# Side-chain replacements in a nanobody against a phage tail protein

The target is a phage tail protein from Betaproteobacteria, or possibly one domain of it.

Target sequence: MSEPITLEKPIARGEQTIPAITLRKPDAGALRGIVLSDLLRMEAGAVADLLPRITEPPLLPHEVARMDAADLMACAVEISNFLLPRSLKPAG

Starting nanobody, numbered sequentially along the chain: DVQLQESGGGLVQAGGSLRLSCAASGSISDFYLLGWWRQAPGKEREFVARIFNGGPTELADSVKGRFTISIDSAENTLALQMNRLKPEDTAVYYCFAYDDGEYWGQGTQVTVSS

Predicted starting complex, target first:
């Protein structure tokens, strides 16, 4: 699991809000149907397709579609960190 | 294959500034990620800064507020602006780029005298 990402725009779910999420490292099953180079290029569509599969609490596709752009970018960076070789990751 | 060449290193007094450049043989916009690592004698290679192509920059805590990473599209170079240099910044600085392979420069020496 990633460190918690505090959302700039908390996600509304009825009367409740989701103020923060965590991401788990995707396995091959979670990446099915997603072009990995699209994730590394931070293409918003690919990131949005992946997020429902790896977020805690699990986000719905329509909730991801309404995410603040800065929140989506924070997720894209974390996803890139999951995919990067160890030699290129900060702290190891 | 892709070649990376650093320049701009040298000797500078503490408190001074240097600007490192990294030239690539191919288009720098084709990489997913570019950045800088450094290695002082007898120490492990240490992350300095990175820039995600089309995304944000990240800097090591030890250099935040002093260093800035950027891409110069006109010159097709990656740059590292280093301000308020400290003797602890003395190291060989390596440029890297990643697109599915890892590419590293040969390194440029930065020496900060007290």
């Amino acid at each position: 699991m990633s460190e918690p990402i505090t959302l700039e725009k908390p996600i509304a779910r009825g009367e409740q809000t989701i103020p923060a999420i965590t991401l788990r490292k995707p396995d091959a099953g979670a990446l099915r149907g997603i072009v990995l180079s699209d994730l590394l290029r931070m293409e918003a569509g690919a990131v949005a397709d992946l997020l429902p599969r790896i977020t805690e609490p699990p986000l719905l596709p329509h909730e991801v579609a309404r995410m603040d752009a800065a929140d989506l970018m924070a997720c894209a960076v974390e996803i890139s960190n999951f995919l990067l070789p160890r030699s290129l990751k900060p702290a190891g | 294959d892709v070649q990376l060449q650093e320049s701009g290193g040298g000797l500078v007094q503490a408190g001074g500034s240097l600007r490192l450049s990294c030239a690539a043989s191919g288009s720098i916009s084709d990489f997913y990620l570019l950045g800088w690592w450094r290695q002082a004698p007898g120490k492990e290679r240490e992350f300095v800064a990175r820039i995600f192509n089309g995304g944000p920059t990240e800097l090591a805590d030890s250099v935040k507020g002093r260093f800035t990473i950027s891409i110069d599209s006109a010159e097709n170079t990656l740059a590292l602006q280093m301000n308020r240099l400290k003797p602890e910044d003395t190291a060989v600085y390596y440029c890297f780029a990643y697109d599915d392979g890892e590419y590293w420069g040969q390194g440029t020496q930065v020496t900060v005298s007290s």

All structures and all gains, losses or ties in binding described here were computed, not measured.

## Step 1: P56→S + Y98→F

Note on P56→S + Y98→F: predicted binding went down. In the starting baseline, the binder's P56 in CDR2 rested against target M42, M73 and V77, while Y98 in CDR3 lay against target L84, P85 and L88. Serine gave up proline's nonpolar ring, and phenylalanine lacked tyrosine's hydroxyl. The variant could not be placed reliably on the target, so its contacts were unknown and either loss could have mattered.

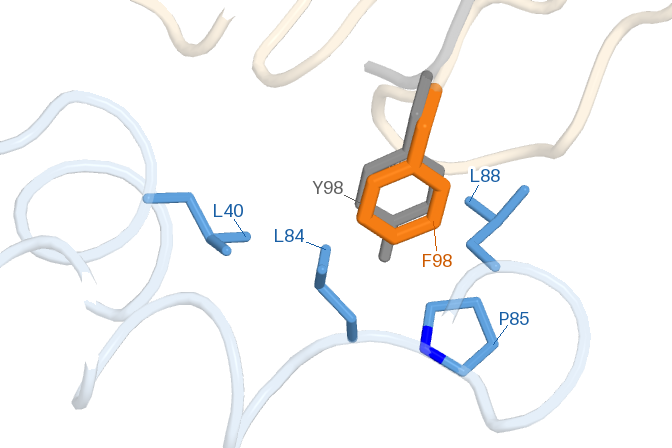
Y98→F near target L40, L84, P85 and L88, with the old side chain gray, the new one orange and target residues blue. Here and below, any dashes link polar atoms that lie close in one sampled model; the description keeps to bonds found in a majority of the models.

## Step 2: Y32→F + F52→L + P56→F

Put simply, Y32→F + F52→L + P56→F made the modelled binder stick far less tightly. Y32 in CDR1 had leaned on target L40 and R41, and F52 in CDR2 on target M42, V77 and S80. All the replacements were hydrophobic, yet no dependable arrangement emerged, suggesting that shape mattered as well as greasiness.

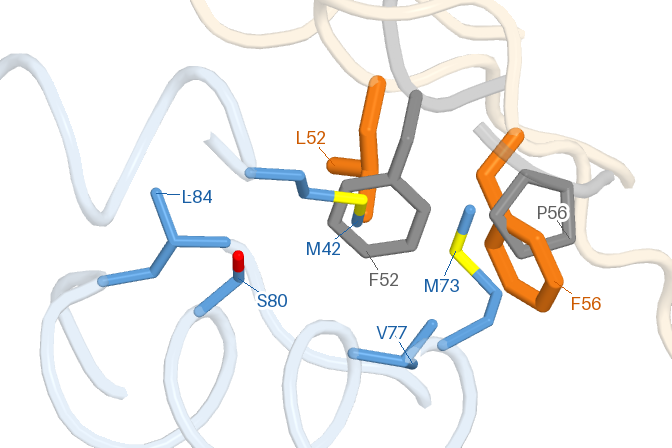
P56→F and F52→L with target M42, M73, V77, S80 and L84.

## Step 3: Y32→K + G54→K + F96→L

Y32→K + G54→K + F96→L weakened predicted binding. G54 in CDR2 had only grazed target M73, and F96 in CDR3 had pressed on target L88. The new binding position was uncertain. Lysine at 32 may have been repelled by target R41, although burying a charge at 54 or losing the ring at 96 could also have hurt.

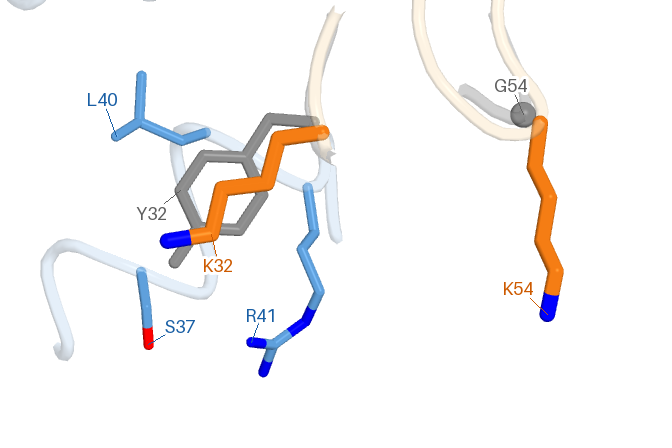
Y32→K and G54→K with target S37, L40 and R41.

## Step 4: Y32→F + F52→L + Y98→M

After Y32→F + F52→L + Y98→M, the binder was expected to bind much more loosely. Its contacts could not be established. Flexible methionine may have been a poor substitute for the flat ring against target L84, P85 and L88. However, the other two replacements also appeared in step 2 and might have explained both drops.

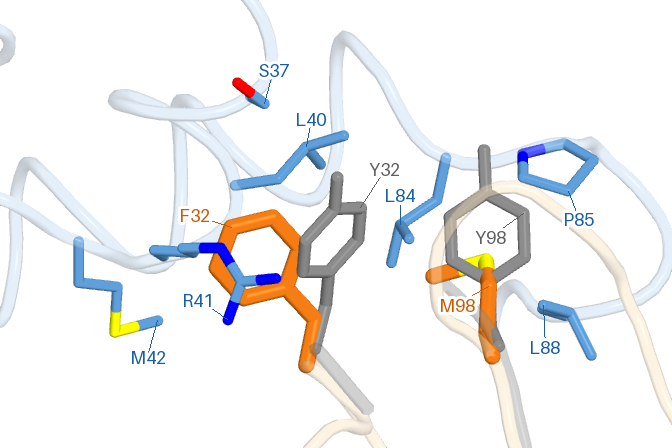
Y98→M and Y32→F, overlaid on the baseline's pose, with target S37, L40, R41, M42, L84, P85 and L88.

## Step 5: Y32→R + F52→V + E102→G

Note on Y32→R + F52→V + E102→G: computed binding fell sharply. E102 in CDR3 had lain against target P85 and L88 and hydrogen-bonded to target S87, none of which glycine had a side chain to do. Valine shortened the reach of position 52, and arginine brought a like charge toward target R41. With no trustworthy complex, these possible causes stayed unresolved.

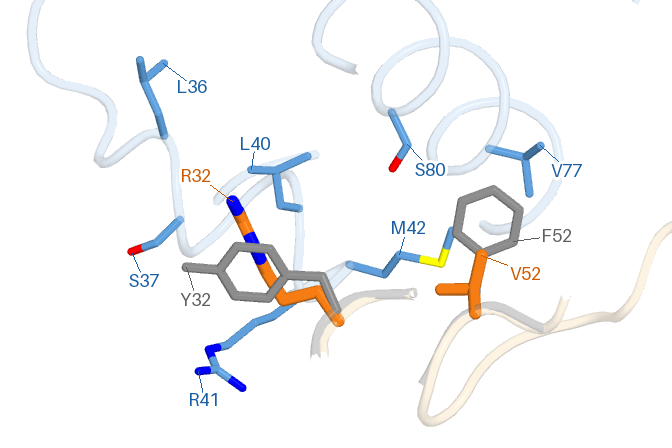
F52→V and Y32→R, superimposed on the baseline's pose, with target L36, S37, L40, R41, M42, V77 and S80.

## Step 6: Y32→H + R50→K + Y98→V

Put simply, Y32→H + R50→K + Y98→V left the predicted grip far looser. R50 in CDR2 had hydrogen-bonded to target N81 and rested on target P90. Lysine kept the charge but lacked arginine's flat, hydrogen-bonding tip, while both tyrosines gave way to smaller residues. Any of these may have contributed, since the model settled on no clear placement.

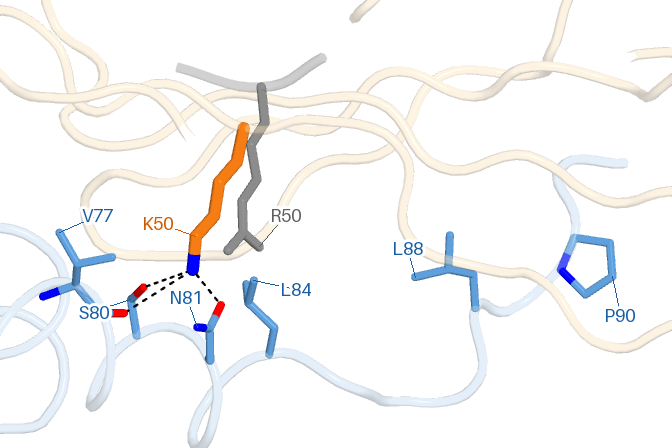
R50→K with target V77, S80, N81, L84, L88 and P90.

## Step 7: G54→A + E102→I

G54→A + E102→I improved predicted binding and became the baseline. Where glycine had skimmed target M73, alanine sat against target M42. Isoleucine lost the hydrogen bond to target S87 but kept contact with P85 and L88, nonpolar partners that plausibly suited it better than they had suited glutamate. The binder's Y32 also gained contact with target S37. Neither replacement was tested alone, so the gain belonged to the pair.

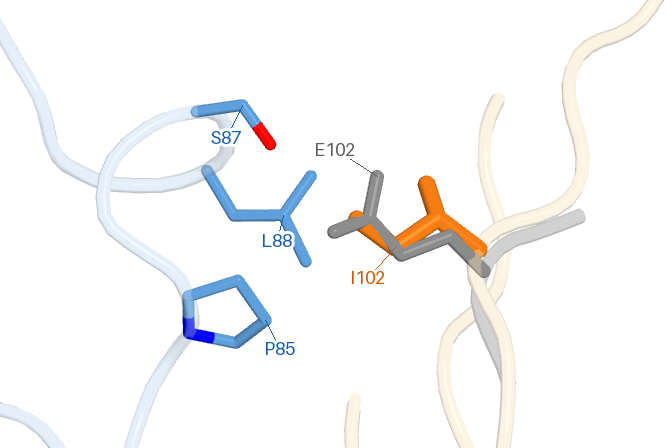
E102→I with target P85, S87 and L88.

## Step 8: D30→R + L34→M + F96→Y

After D30→R + L34→M + F96→Y, the binder was predicted to bind tighter, and all three were carried forward. Position 30 in CDR1 kept its backbone hydrogen bond to target R41, a link that needed no particular side chain. Position 34 still had no lasting target contact, and Y96 met target L88 as phenylalanine had. The binder's F52 even lost contact with target V77, so the contacts did not explain the gain.

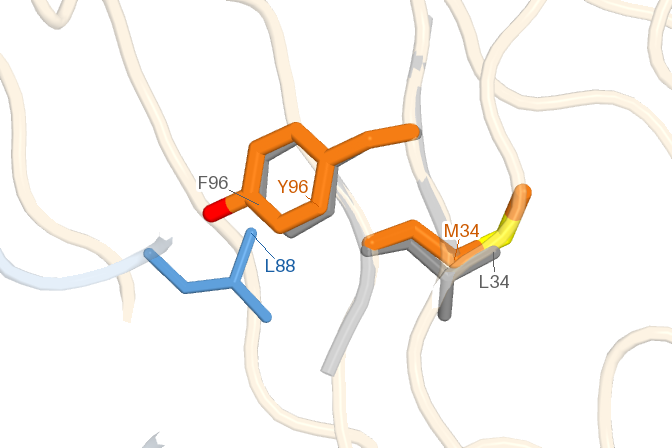
F96→Y and L34→M with target L88.

## Step 9: F52→L + N53→L

Note on F52→L + N53→L: predicted binding dropped steeply. F52 had covered target M42 and S80, whereas its CDR2 neighbor N53 had only brushed target R41. No reliable complex was obtained. Every variant that shrank F52 fared much worse, which pointed to a need for its ring, though the larger nonpolar group at 53 may also have interfered.

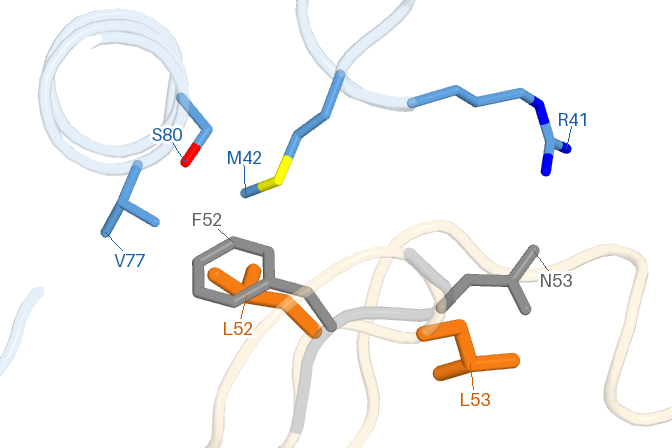
F52→L and N53→L with target R41, M42, V77 and S80.

## Step 10: R30→D + A54→G + Y98→E

Put simply, R30→D + A54→G + Y98→E made the computed hold much weaker. The first two restored starting residues, removing the methyl group that had met target M42. Those residues had supported a defined complex before, whereas this variant's placement was doubtful. That cast suspicion on glutamate, a charged group where tyrosine had faced nonpolar target L84, P85 and L88.

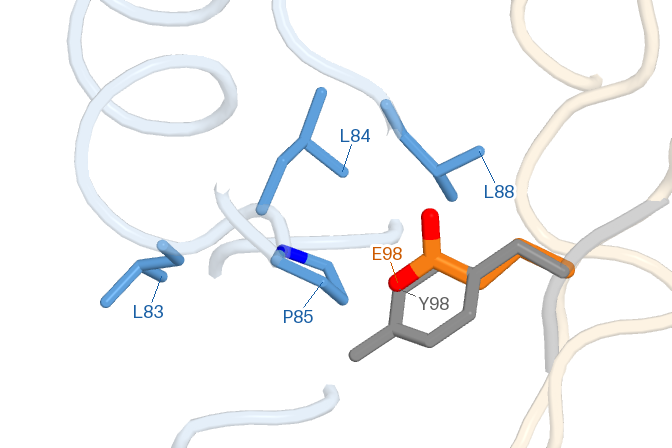
Y98→E, overlaid on the baseline's pose, with target L83, L84, P85 and L88.

## Step 11: Y32→Q + N53→W + I102→F

Y32→Q + N53→W + I102→F greatly weakened predicted binding. Glutamine removed the ring that had spanned target S37, L40 and R41. Tryptophan added bulk at a marginal contact, and phenylalanine replaced the compact isoleucine beside target P85 and L88. Lost packing and crowding were both plausible, but the binding geometry was too uncertain to tell.

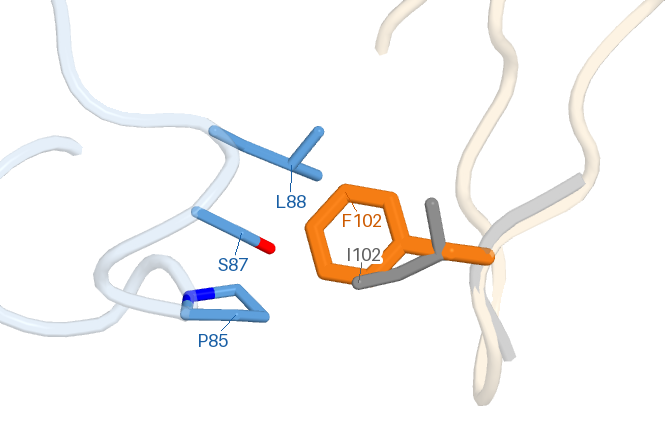
I102→F, superimposed on the baseline's pose, with target P85, S87 and L88.

## Step 12: Y32→H + R50→N + P56→D

After Y32→H + R50→N + P56→D, the binder was expected to hold on far more loosely. Again, its contacts could not be assigned. Asparagine may have been too short to reach target N81 as arginine had, and aspartate put a charge where proline had met oily target M42, M73 and V77. Histidine, as in step 6, offered a smaller, more polar ring than tyrosine.

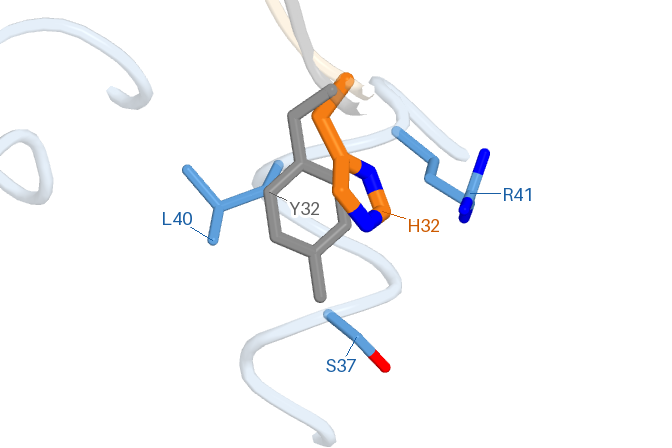
Y32→H, overlaid on the baseline's pose, with target S37, L40 and R41.

## Step 13: A54→V + P56→S + Y96→F

Note on A54→V + P56→S + Y96→F: modelled binding went down a long way. Valine kept target M42 and added M73, and F96 still met target L88. Serine, however, lost proline's contacts with target M42 and M73 and only skimmed V77, while the binder's F52 lost target S80. The likeliest reading was that CDR2 fitted less well without its proline, though the other replacements could not be cleared.

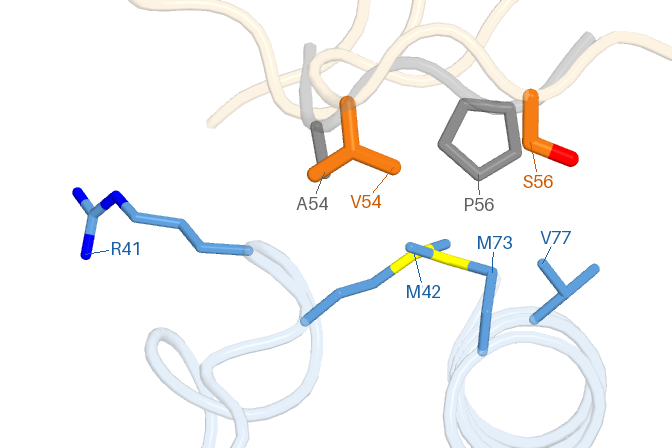
A54→V and P56→S with target R41, M42, M73 and V77.

## Step 14: S29→D + F31→S

Put simply, S29→D + F31→S left the binder predicted to stick about as before, and the baseline was kept. Both CDR1 positions had made only glancing contact with target R41. D29 gained a backbone hydrogen bond to it, while S31 remained marginal. An extra hydrogen bond thus brought no net benefit, and the ring at 31 appeared dispensable in this pairing.

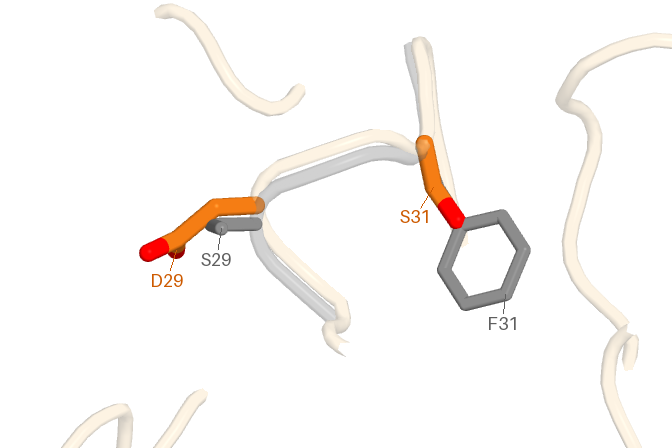
S29→D and F31→S, with no target residue close enough to be drawn.

## Step 15: S29→G + Y32→T

S29→G + Y32→T severely weakened predicted binding. Glycine brushed target R41 just as serine had. Threonine kept contact with target R41 but lost S37 and L40, probably because it lacked tyrosine's reach. Added flexibility at 29 may have contributed, but the visible loss was at 32, where every replacement had been part of a poorer design.

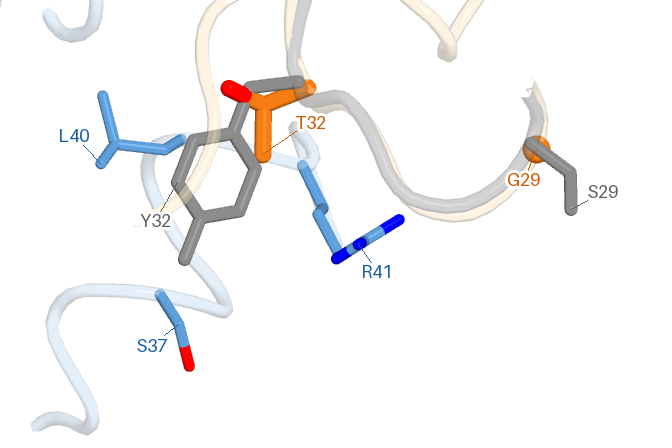
Y32→T and S29→G with target S37, L40 and R41.

## Step 16: L33→V + N53→A + G101→S

After L33→V + N53→A + G101→S, the binder was predicted to bind more tightly, and this variant became the baseline. L33 in CDR1 had pressed on target L84, which valine only grazed. Position 53 stayed marginal beside target R41, and 101 in CDR3 remained without a persistent contact. The contacts at these positions did not account for the gain, though smaller side chains at 33 and 53 may have let the loops settle better.

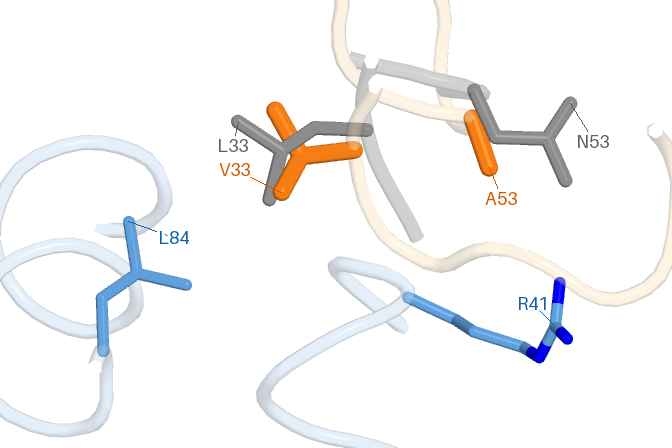
L33→V and N53→A with target R41 and L84.

## Step 17: E58→Y + Y98→I

Note on E58→Y + Y98→I: predicted binding fell heavily. E58 in CDR2 had been at the fringe of target V77, and tyrosine added bulk there. Isoleucine offered nonpolar surface for target L84, P85 and L88, but no broad ring. The variant had no convincing placement, like every other that replaced Y98, suggesting that tyrosine itself mattered.

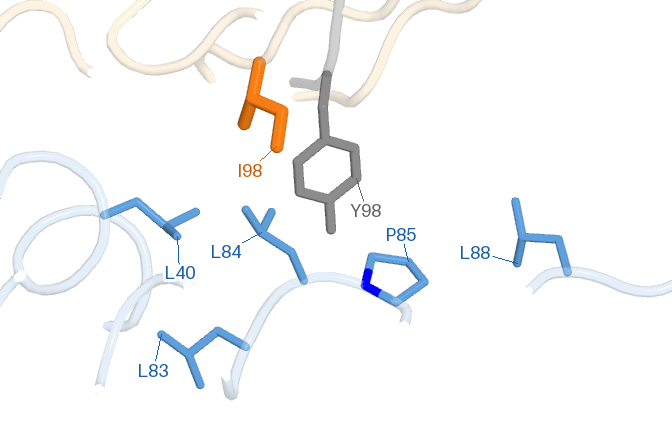
Y98→I with target L40, L83, L84, P85 and L88.

## The resulting design

The best design came from step 16 and carried D30→R + L33→V + L34→M + N53→A + G54→A + F96→Y + G101→S + E102→I. It was predicted to bind far better than the start, with moderate confidence in its interface.

Final sequence: DVQLQESGGGLVQAGGSLRLSCAASGSISRFYVMGWWRQAPGKEREFVARIFAAGPTELADSVKGRFTISIDSAENTLALQMNRLKPEDTAVYYCYAYDDSIYWGQGTQVTVSS

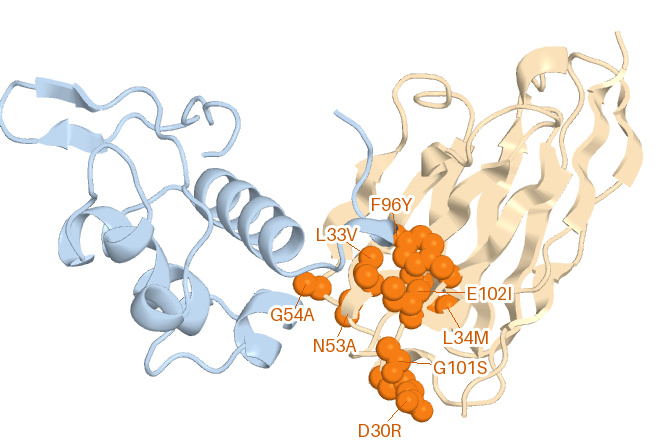
The whole final complex, with the target pale blue, the binder pale orange and side chains that differ from the start as orange spheres.

## What this target wants from a binder

The predictions favored nonpolar cover for target L84, P85 and L88. Binder Y98 spanned that stretch, I102 met P85 and L88, and Y96 and framework W37 and W104 gathered around L88. Beside it, binder R50 supplied a long hydrogen-bond donor for target N81 and joined framework F47 against target P90.

Target M42, M73, V77 and S80 were best served by a close-fitting CDR2, with aromatic F52, small A54 and rigid P56. Target S37, L40 and R41 favored the reach of binder Y32, supported by a backbone hydrogen bond from position 30 to R41.

The predictions argued against replacing binder Y32, R50, F52, P56 or Y98, even conservatively, against putting charges on the nonpolar patches, and against bulk at 53. Gains came with that core intact and modest changes around it. Because replacements were always tested in groups, each single-position preference remained an inference.